Designing a minibinder against an actinomycete phospholipase

The target is a phospholipase from Actinomycetes, an enzyme of the kind that hydrolyzes phospholipids.

Target sequence: MIRTAARGLAATGVAMATVFATATAANAVPADKPRVLASFTQASATSYNSWASANSNRSAWSAYRFNWTTDYCTTSPDNPFGFPFKSACQRHDFGYRNYKEIGGFSANKARLDSAFHEDLKRVCNRYSGATRTSCHGLAWTYYQAVRAFG

The starting design is a helical minibinder of 93 residues: MEERFKEVIKLLFKLLKNYKGKPLKEVLDEIIDLLKKYGFDEKMFKILEEFFEFVSKKNGDVLSEETIPQFQIALEILLAFYFKKKKKEEEEE

This is the structural model for those sequences.
Amino acid sequence: MIRTAARGLAATGVAMATVFATATAANAVPADKPRVLASFTQASATSYNSWASANSNRSAWSAYRFNWTTDYCTTSPDNPFGFPFKSACQRHDFGYRNYKEIGGFSANKARLDSAFHEDLKRVCNRYSGATRTSCHGLAWTYYQAVRAFG
Amino acid sequence: MEERFKEVIKLLFKLLKNYKGKPLKEVLDEIIDLLKKYGFDEKMFKILEEFFEFVSKKNGDVLSEETIPQFQIALEILLAFYFKKKKKEEEEE
């Protein structure tokens, strides 16, 4: 504790001036943002569903100041097979952009790419036979693309 | 960058049409030769080799009318991400 500028409390008199600075920092992002970001970006279906719920109600999460911007599956044209990969691309962008903003992107990239592949494979589980096989081939291609060039 | 993406894609699609009925190994070699001229590296070539092997196991070792769309889509995906990365690298200079 600084004798000249501070009191002994965690929210003291310089902390009360810091409470003024805390009030000035009332727009500060919640301290658990890294934990929430991690929970939204895991490979599991539960993690995907949590992210999707938050994405559908972004205003409830506005204090976190997440970056929700996305270019979806980049400039890829309409897939003639029609596989609905768009949301998986969106979650992958979410992980990338938010980890680049708060730090730790390099440490998390492999997991984010794996989560992307799992999201795409979950889409493919809707199909059977040759259609399912084709879907997994494209899912693998997207995964390799982000590993190599993402 | 977008012009180079469109140019490379156009050439690759023309190559696929011209090589219908050819062995996939020959098609892959031609695609790699073309991409080398545009400065692609071993990361791309490894991915393409694996994708061609995947299709060969499922559809036979010849480029067919039925598999051309699979190759076209895969090439579009790979090049789209590659050029997106290149565009970002240029913006950071």

The site is a helical stretch of the target from T133 to F149, together with loop residues between D71 and F81 and the nearby R97 and K100. The binder faces it mainly with helices 3 and 4. Every structure and binding effect described here is a computed prediction, not a measurement. Each design alters binder residues in the best design so far and is compared with it.

We begin with F54->Y in helix 3, where the phenylalanine rests against the target's G137. The modelled interface deteriorates. The tyrosine keeps that contact and forms a hydrogen bond to the G137 backbone, and binder K84 gains one to target T74, but binder I47 loses the target's W140. Burying a hydroxyl costs interactions with water, and the new bonds may not repay that cost and the lost packing.

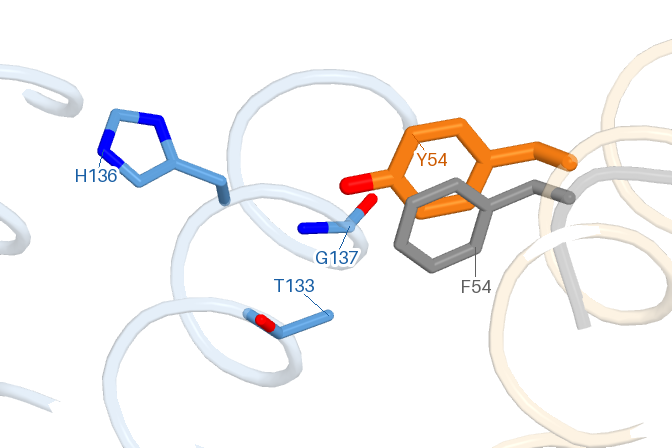
F54->Y near target T133, H136 and G137, with the old side chain in gray, the new one in orange and target residues in blue. Throughout, dashed lines are the polar contacts of just the one model drawn; only those that persist from model to model count as bonds in the text.

The change I73->L concerns a helix 4 residue that touches the target's P80, F81 and L138. This design is expected to be a weaker binder. Leucine keeps those partners and reaches target P77, while binder I47 loses target W140 and Q144. Moving the branch point outward may crowd the loop and shift the binder enough to loosen helix 3.

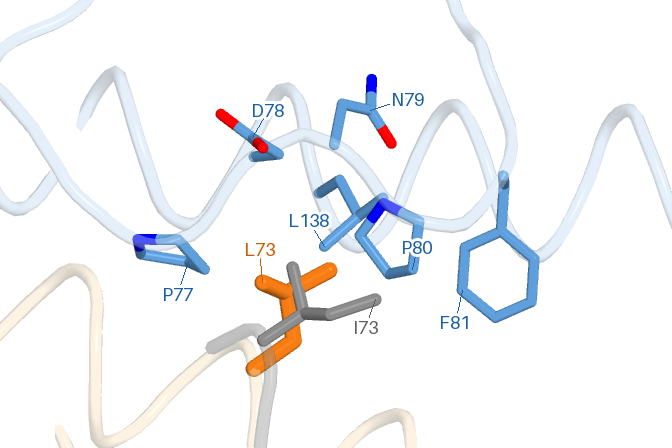
I73->L beside target P77, D78, N79, P80, F81 and L138.

In helix 3, E50->Q replaces a glutamate lying against the target's W140. The design comes out ahead in the prediction and becomes the best design so far. Glutamine touches the same tryptophan, so the likely difference is charge: a neutral amide is easier than a carboxylate to shield from water beside an aromatic ring.

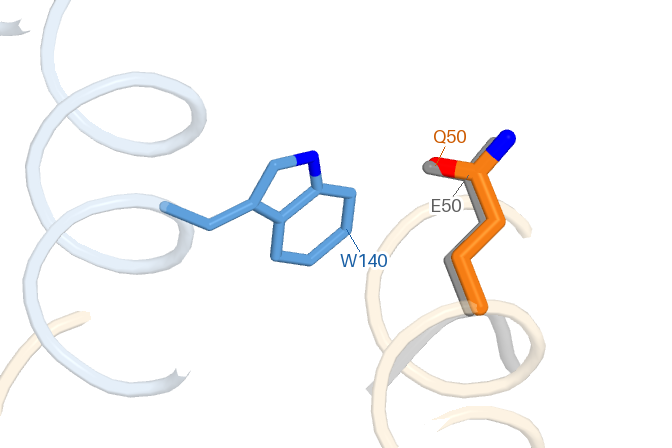
E50->Q next to target W140.

Earlier in that helix, K43->S shortens a lysine that contacts the target's A148. The modelled interface deteriorates sharply. Serine loses A148 and only grazes target F149. A lysine has a long hydrocarbon stem beneath its charge, and that stem probably covers this end of the target helix in a way serine cannot.

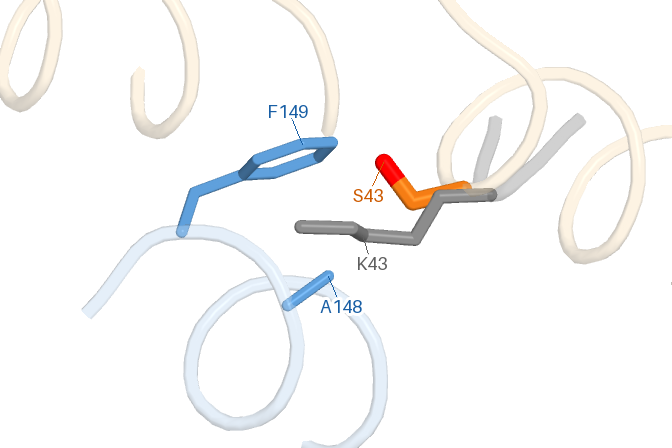
K43->S with target A148 and F149.

With I73->T we return to the isoleucine that meets target P80, F81 and L138. The modelled interface improves, and threonine is carried forward alongside Q50. It keeps target F81 and L138 but lets go of P80. Threonine is branched like isoleucine, yet smaller and more polar. Taken with the leucine result, this suggests that the spot beside the loop prefers less hydrophobic bulk.

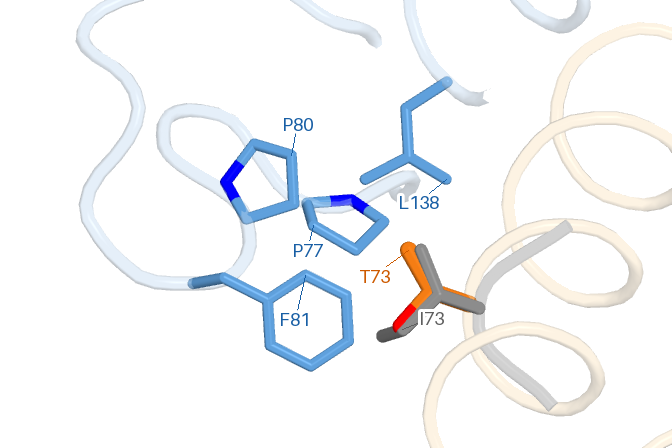
I73->T among target P77, P80, F81 and L138.

The next design combines F5->M in helix 1, where the phenylalanine only brushes target T75, with K85->S in helix 4, where the lysine touches target F149. Predicted binding is about the same, and neither change is kept. Methionine still brushes T75, and serine still reaches F149. Unless the effects cancel, neither position depends much on its original side chain.

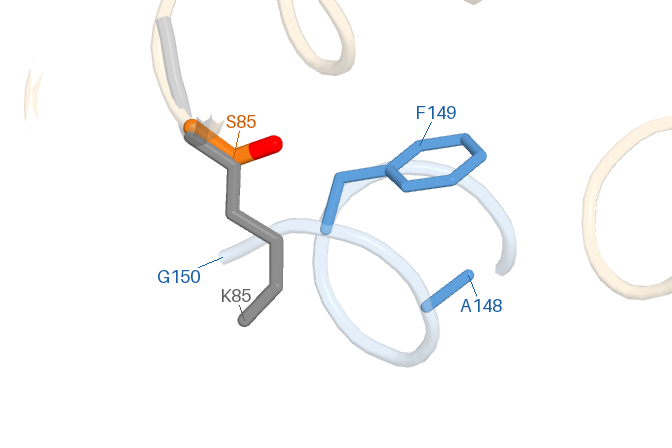
K85->S near target A148, F149 and G150.

F51->L and F54->Q are made together in helix 3. Binder F51 lies against target W140, and F54 at this stage touches target T133 and G137. The prediction is essentially level, so the pair is not adopted. Leucine holds on to W140, glutamine trades its predecessor's contacts for W140, and binder P69 loses target F81. The binder seems able to cover the tryptophan without these aromatic rings, though the separate effects are unknown.

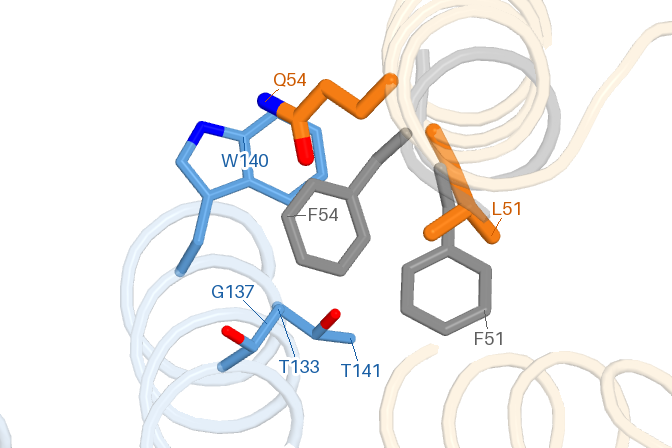
F51->L and F54->Q facing target T133, G137, W140 and T141.

Consider I47->L, at a helix 3 residue in contact with target W140 and Q144. The design falls behind in the prediction. Leucine retains Q144 but exchanges W140 for F149, and binder F54 loses target T133. The side chains are equal in size and similarly hydrophobic, so shape is the likely issue, with isoleucine better placed to reach the tryptophan.

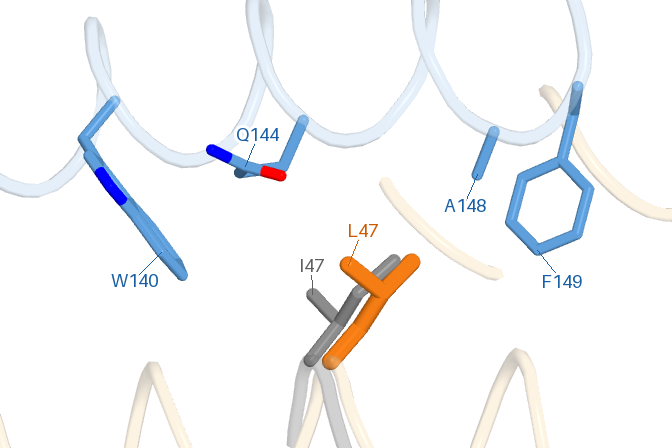
I47->L alongside target W140, Q144, A148 and F149.

In helix 4, L78->S replaces a leucine seated against target T141 and A145. The result is expected to be a much weaker binder. Serine makes only glancing contact with target T141 and F149. Binder I47 gains target A148, but both I47 and F51 lose target W140. The leucine probably fills the space over the small target residues and supports the neighboring helix, so its removal is felt beyond its own contacts.

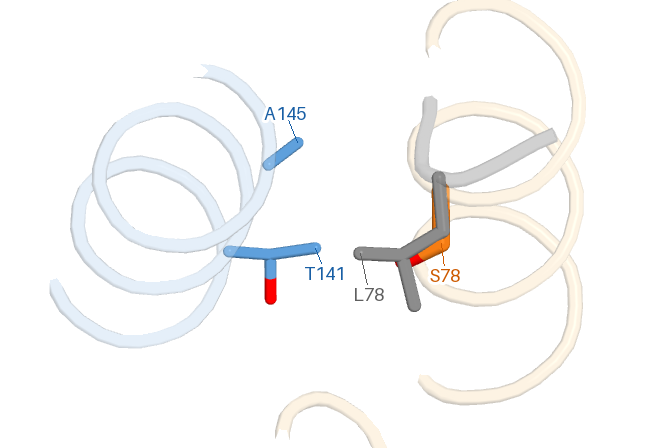
L78->S opposite target T141 and A145.

A80->G removes the methyl group with which this helix 4 residue touches the target's S76. The modelled interface is about as good as before, and alanine stays. Glycine passes lightly by target T75 and S76. The methyl contact appears to contribute little, and glycine's usual cost to a helix is not evident here.

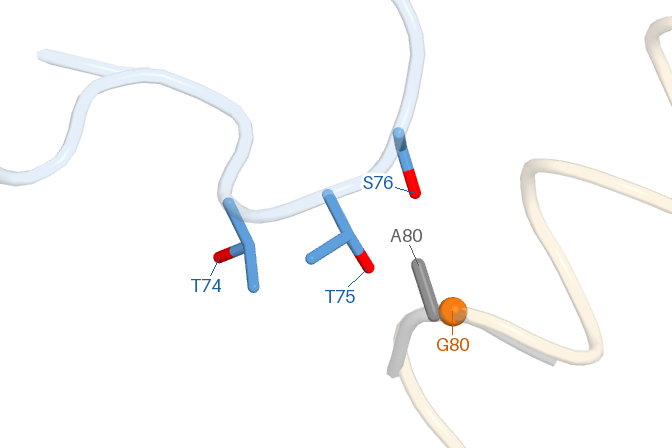
A80->G by target T74, T75 and S76.

Another design pairs I31->F, at a helix 2 position with no consistent target contact, with P69->L, at a helix 4 proline touching target F81. It comes out far behind in the prediction. The new phenylalanine also has no consistent contact, leucine keeps target F81, and binder T73 gains target N79. These contacts do not explain the loss. A larger residue at 31 could disturb the binder's fold, or proline could matter for the shape of helix 4, but the pair cannot tell us which.

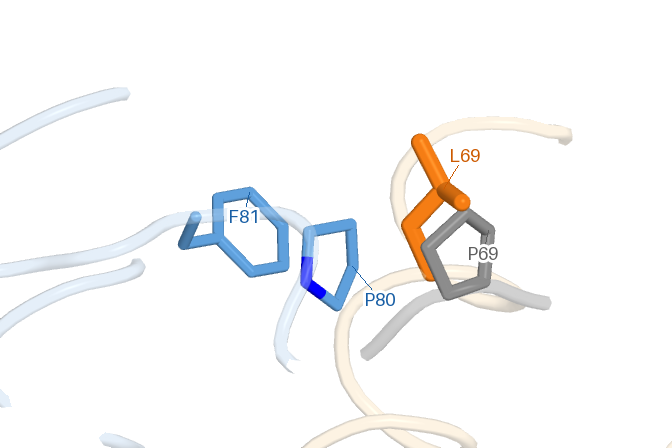
P69->L beside target P80 and F81.

F5->Y adds a hydroxyl to the helix 1 ring that skims target T75. Predicted binding hardly moves, and F5 is retained. Tyrosine makes no lasting contact with the target. As with methionine, the result fits a position at the margin of the interface.

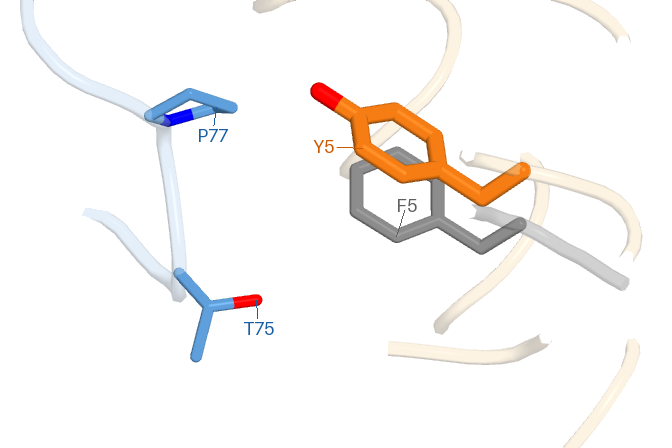
F5->Y near target T75 and P77.

Now I47->H is combined with Q70->L. The isoleucine touches target W140 and Q144, and the glutamine, in helix 4, hydrogen bonds to target S134. The modelled interface deteriorates greatly. Histidine forms a hydrogen bond to Q144 and touches target A148, but loses W140. Leucine gives up the glutamine's bond and contacts target F81, S134 and L138. Elsewhere, binder K43 bonds to the A148 backbone and F54 loses target T133. The lost W140 and T133 contacts echo I47->L, which makes position 47 a suspect, although neither change is isolated.

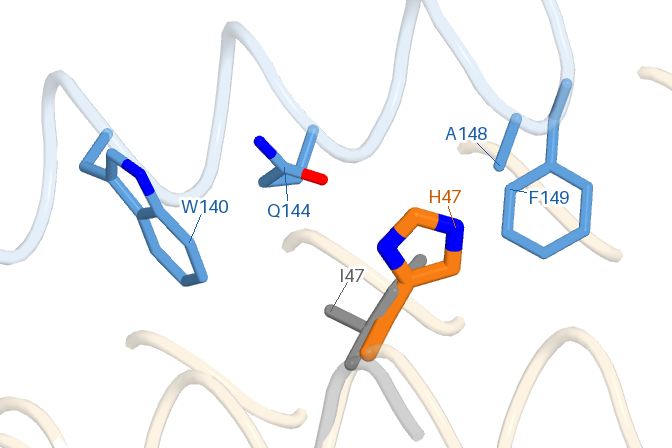
I47->H with target W140, Q144, A148 and F149.

T73->S trims the threonine that contacts target F81 and L138. The prediction shows no real difference, so threonine remains. Serine touches target P80 and L138. Binder F81 gains target C73, while binder K84 loses target T74. Both small hydroxyl-bearing residues thus fare better than the larger aliphatic ones, supporting the idea that this position needs little bulk.

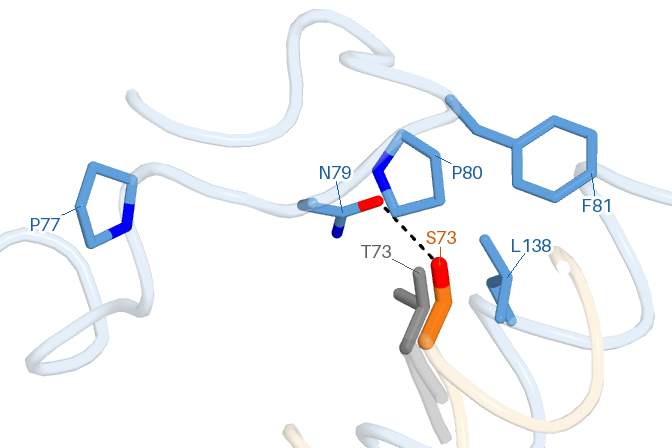
T73->S among target P77, N79, P80, F81 and L138.

F51->L returns, this time with Q70->F. The original residues contact target W140 and hydrogen bond to target S134, respectively. This design is expected to be a stronger binder, and both changes join the best design so far. Leucine maintains the W140 contact, while the new ring loses the hydrogen bond and spreads over target S134, G137 and L138. Glycine leaves an open patch on a helix that a flat ring can cover. That is a plausible source of the gain, but neither change is tested alone, so the credit belongs to the pair.

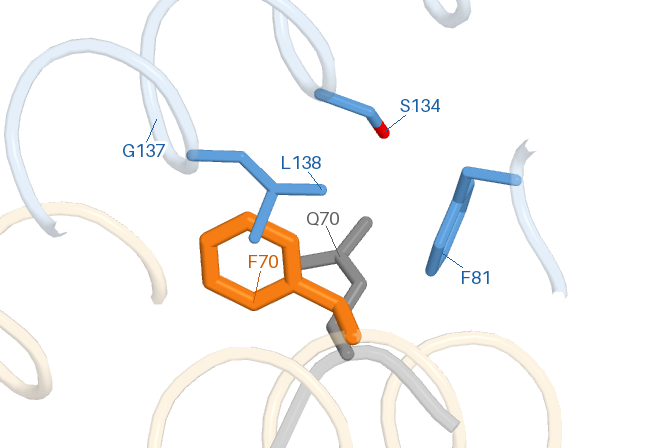
Q70->F facing target F81, S134, G137 and L138.

M44->W puts a large aromatic side chain in place of a helix 3 methionine that touches target F149. The design comes out about even in the prediction, and methionine is kept. Tryptophan contacts the same phenylalanine and finds no new partner, so its extra surface apparently goes unused.

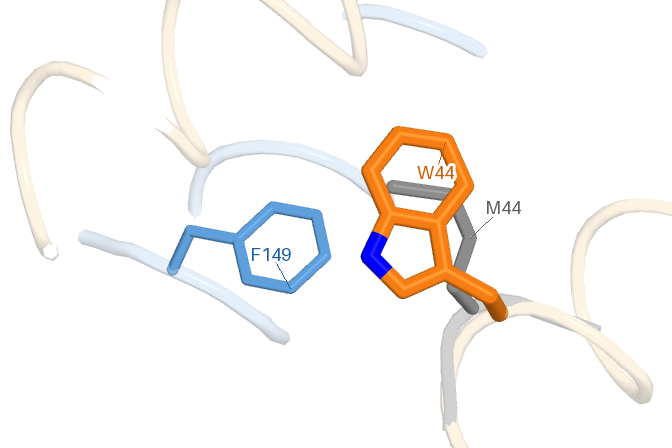
M44->W next to target F149.

P69->Y and F70->D alter neighbors in helix 4, the proline touching target F81 and the phenylalanine covering target S134, G137 and L138. Predicted binding becomes much weaker. Tyrosine reaches target P80 and F81, but aspartate only grazes target F81 and S134. Binder I47 gains target F149 and binder T73 gains target P80, while binder F81 and K84 both lose target T74. Exchanging a ring for a short, charged group beside a largely nonpolar patch is probably costly. Replacing the proline may also contribute, since the other design lacking it fares badly too.

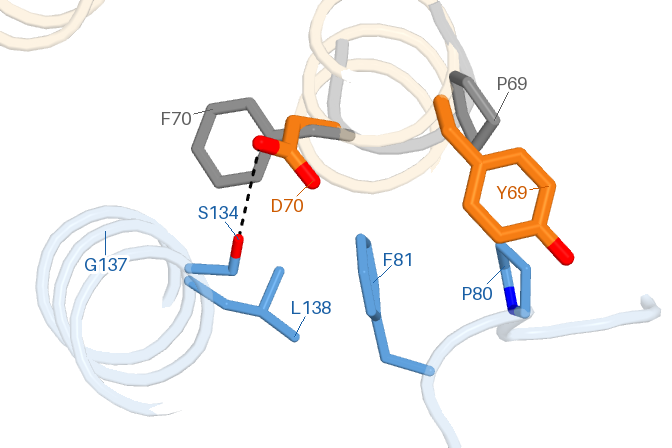
P69->Y and F70->D near target P80, F81, S134, G137 and L138.

The overall best design carries E50->Q, F51->L, Q70->F and I73->T. It comes out far ahead of the starting design in the prediction, and its interface is modelled with confidence.

Final sequence: MEERFKEVIKLLFKLLKNYKGKPLKEVLDEIIDLLKKYGFDEKMFKILEQLFEFVSKKNGDVLSEETIPFFQTALEILLAFYFKKKKKEEEEE

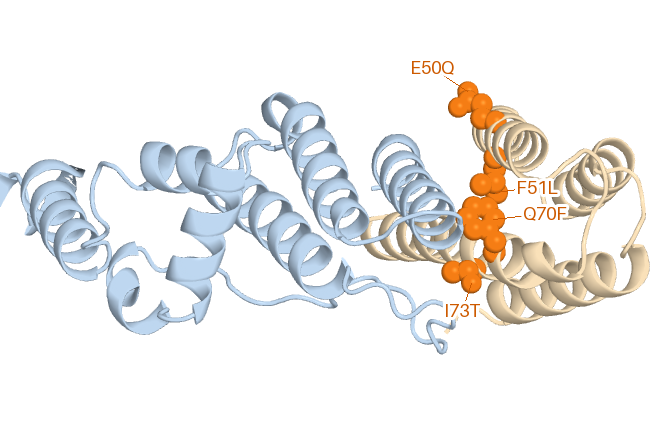
The final complex, with the target in pale blue, the binder in pale orange and side chains that differ from the start as orange spheres.

For this target, the predictions favor close, mostly nonpolar coverage of the helix from T133 to F149. On the binder, that means a long side chain such as lysine at 43, isoleucine at 47 and leucine at 78. Around target W140, they favor neutral glutamine over glutamate at binder position 50 and accept leucine at 51. Phenylalanine at 70, favored together with that leucine, covers target G137 and L138, and phenylalanine is preferred to tyrosine at 54. Beside the target loop, binder position 73 does best with threonine or serine.

Binder I77, F81 and Y82 supply further hydrophobic contact, and binder K84 forms a salt bridge with target D71, though none of these is varied. Binder positions 5, 44, 80 and 85 tolerate the replacements tried. The predictions argue against serine at 43 or 78, leucine at 47 or 73, and changes that pull helix 3 away from target W140. On the evidence of paired changes only, they also suggest keeping proline at 69 and avoiding histidine at 47 and aspartate at 70. An added hydrogen bond is not enough reason to accept a change that sacrifices packing.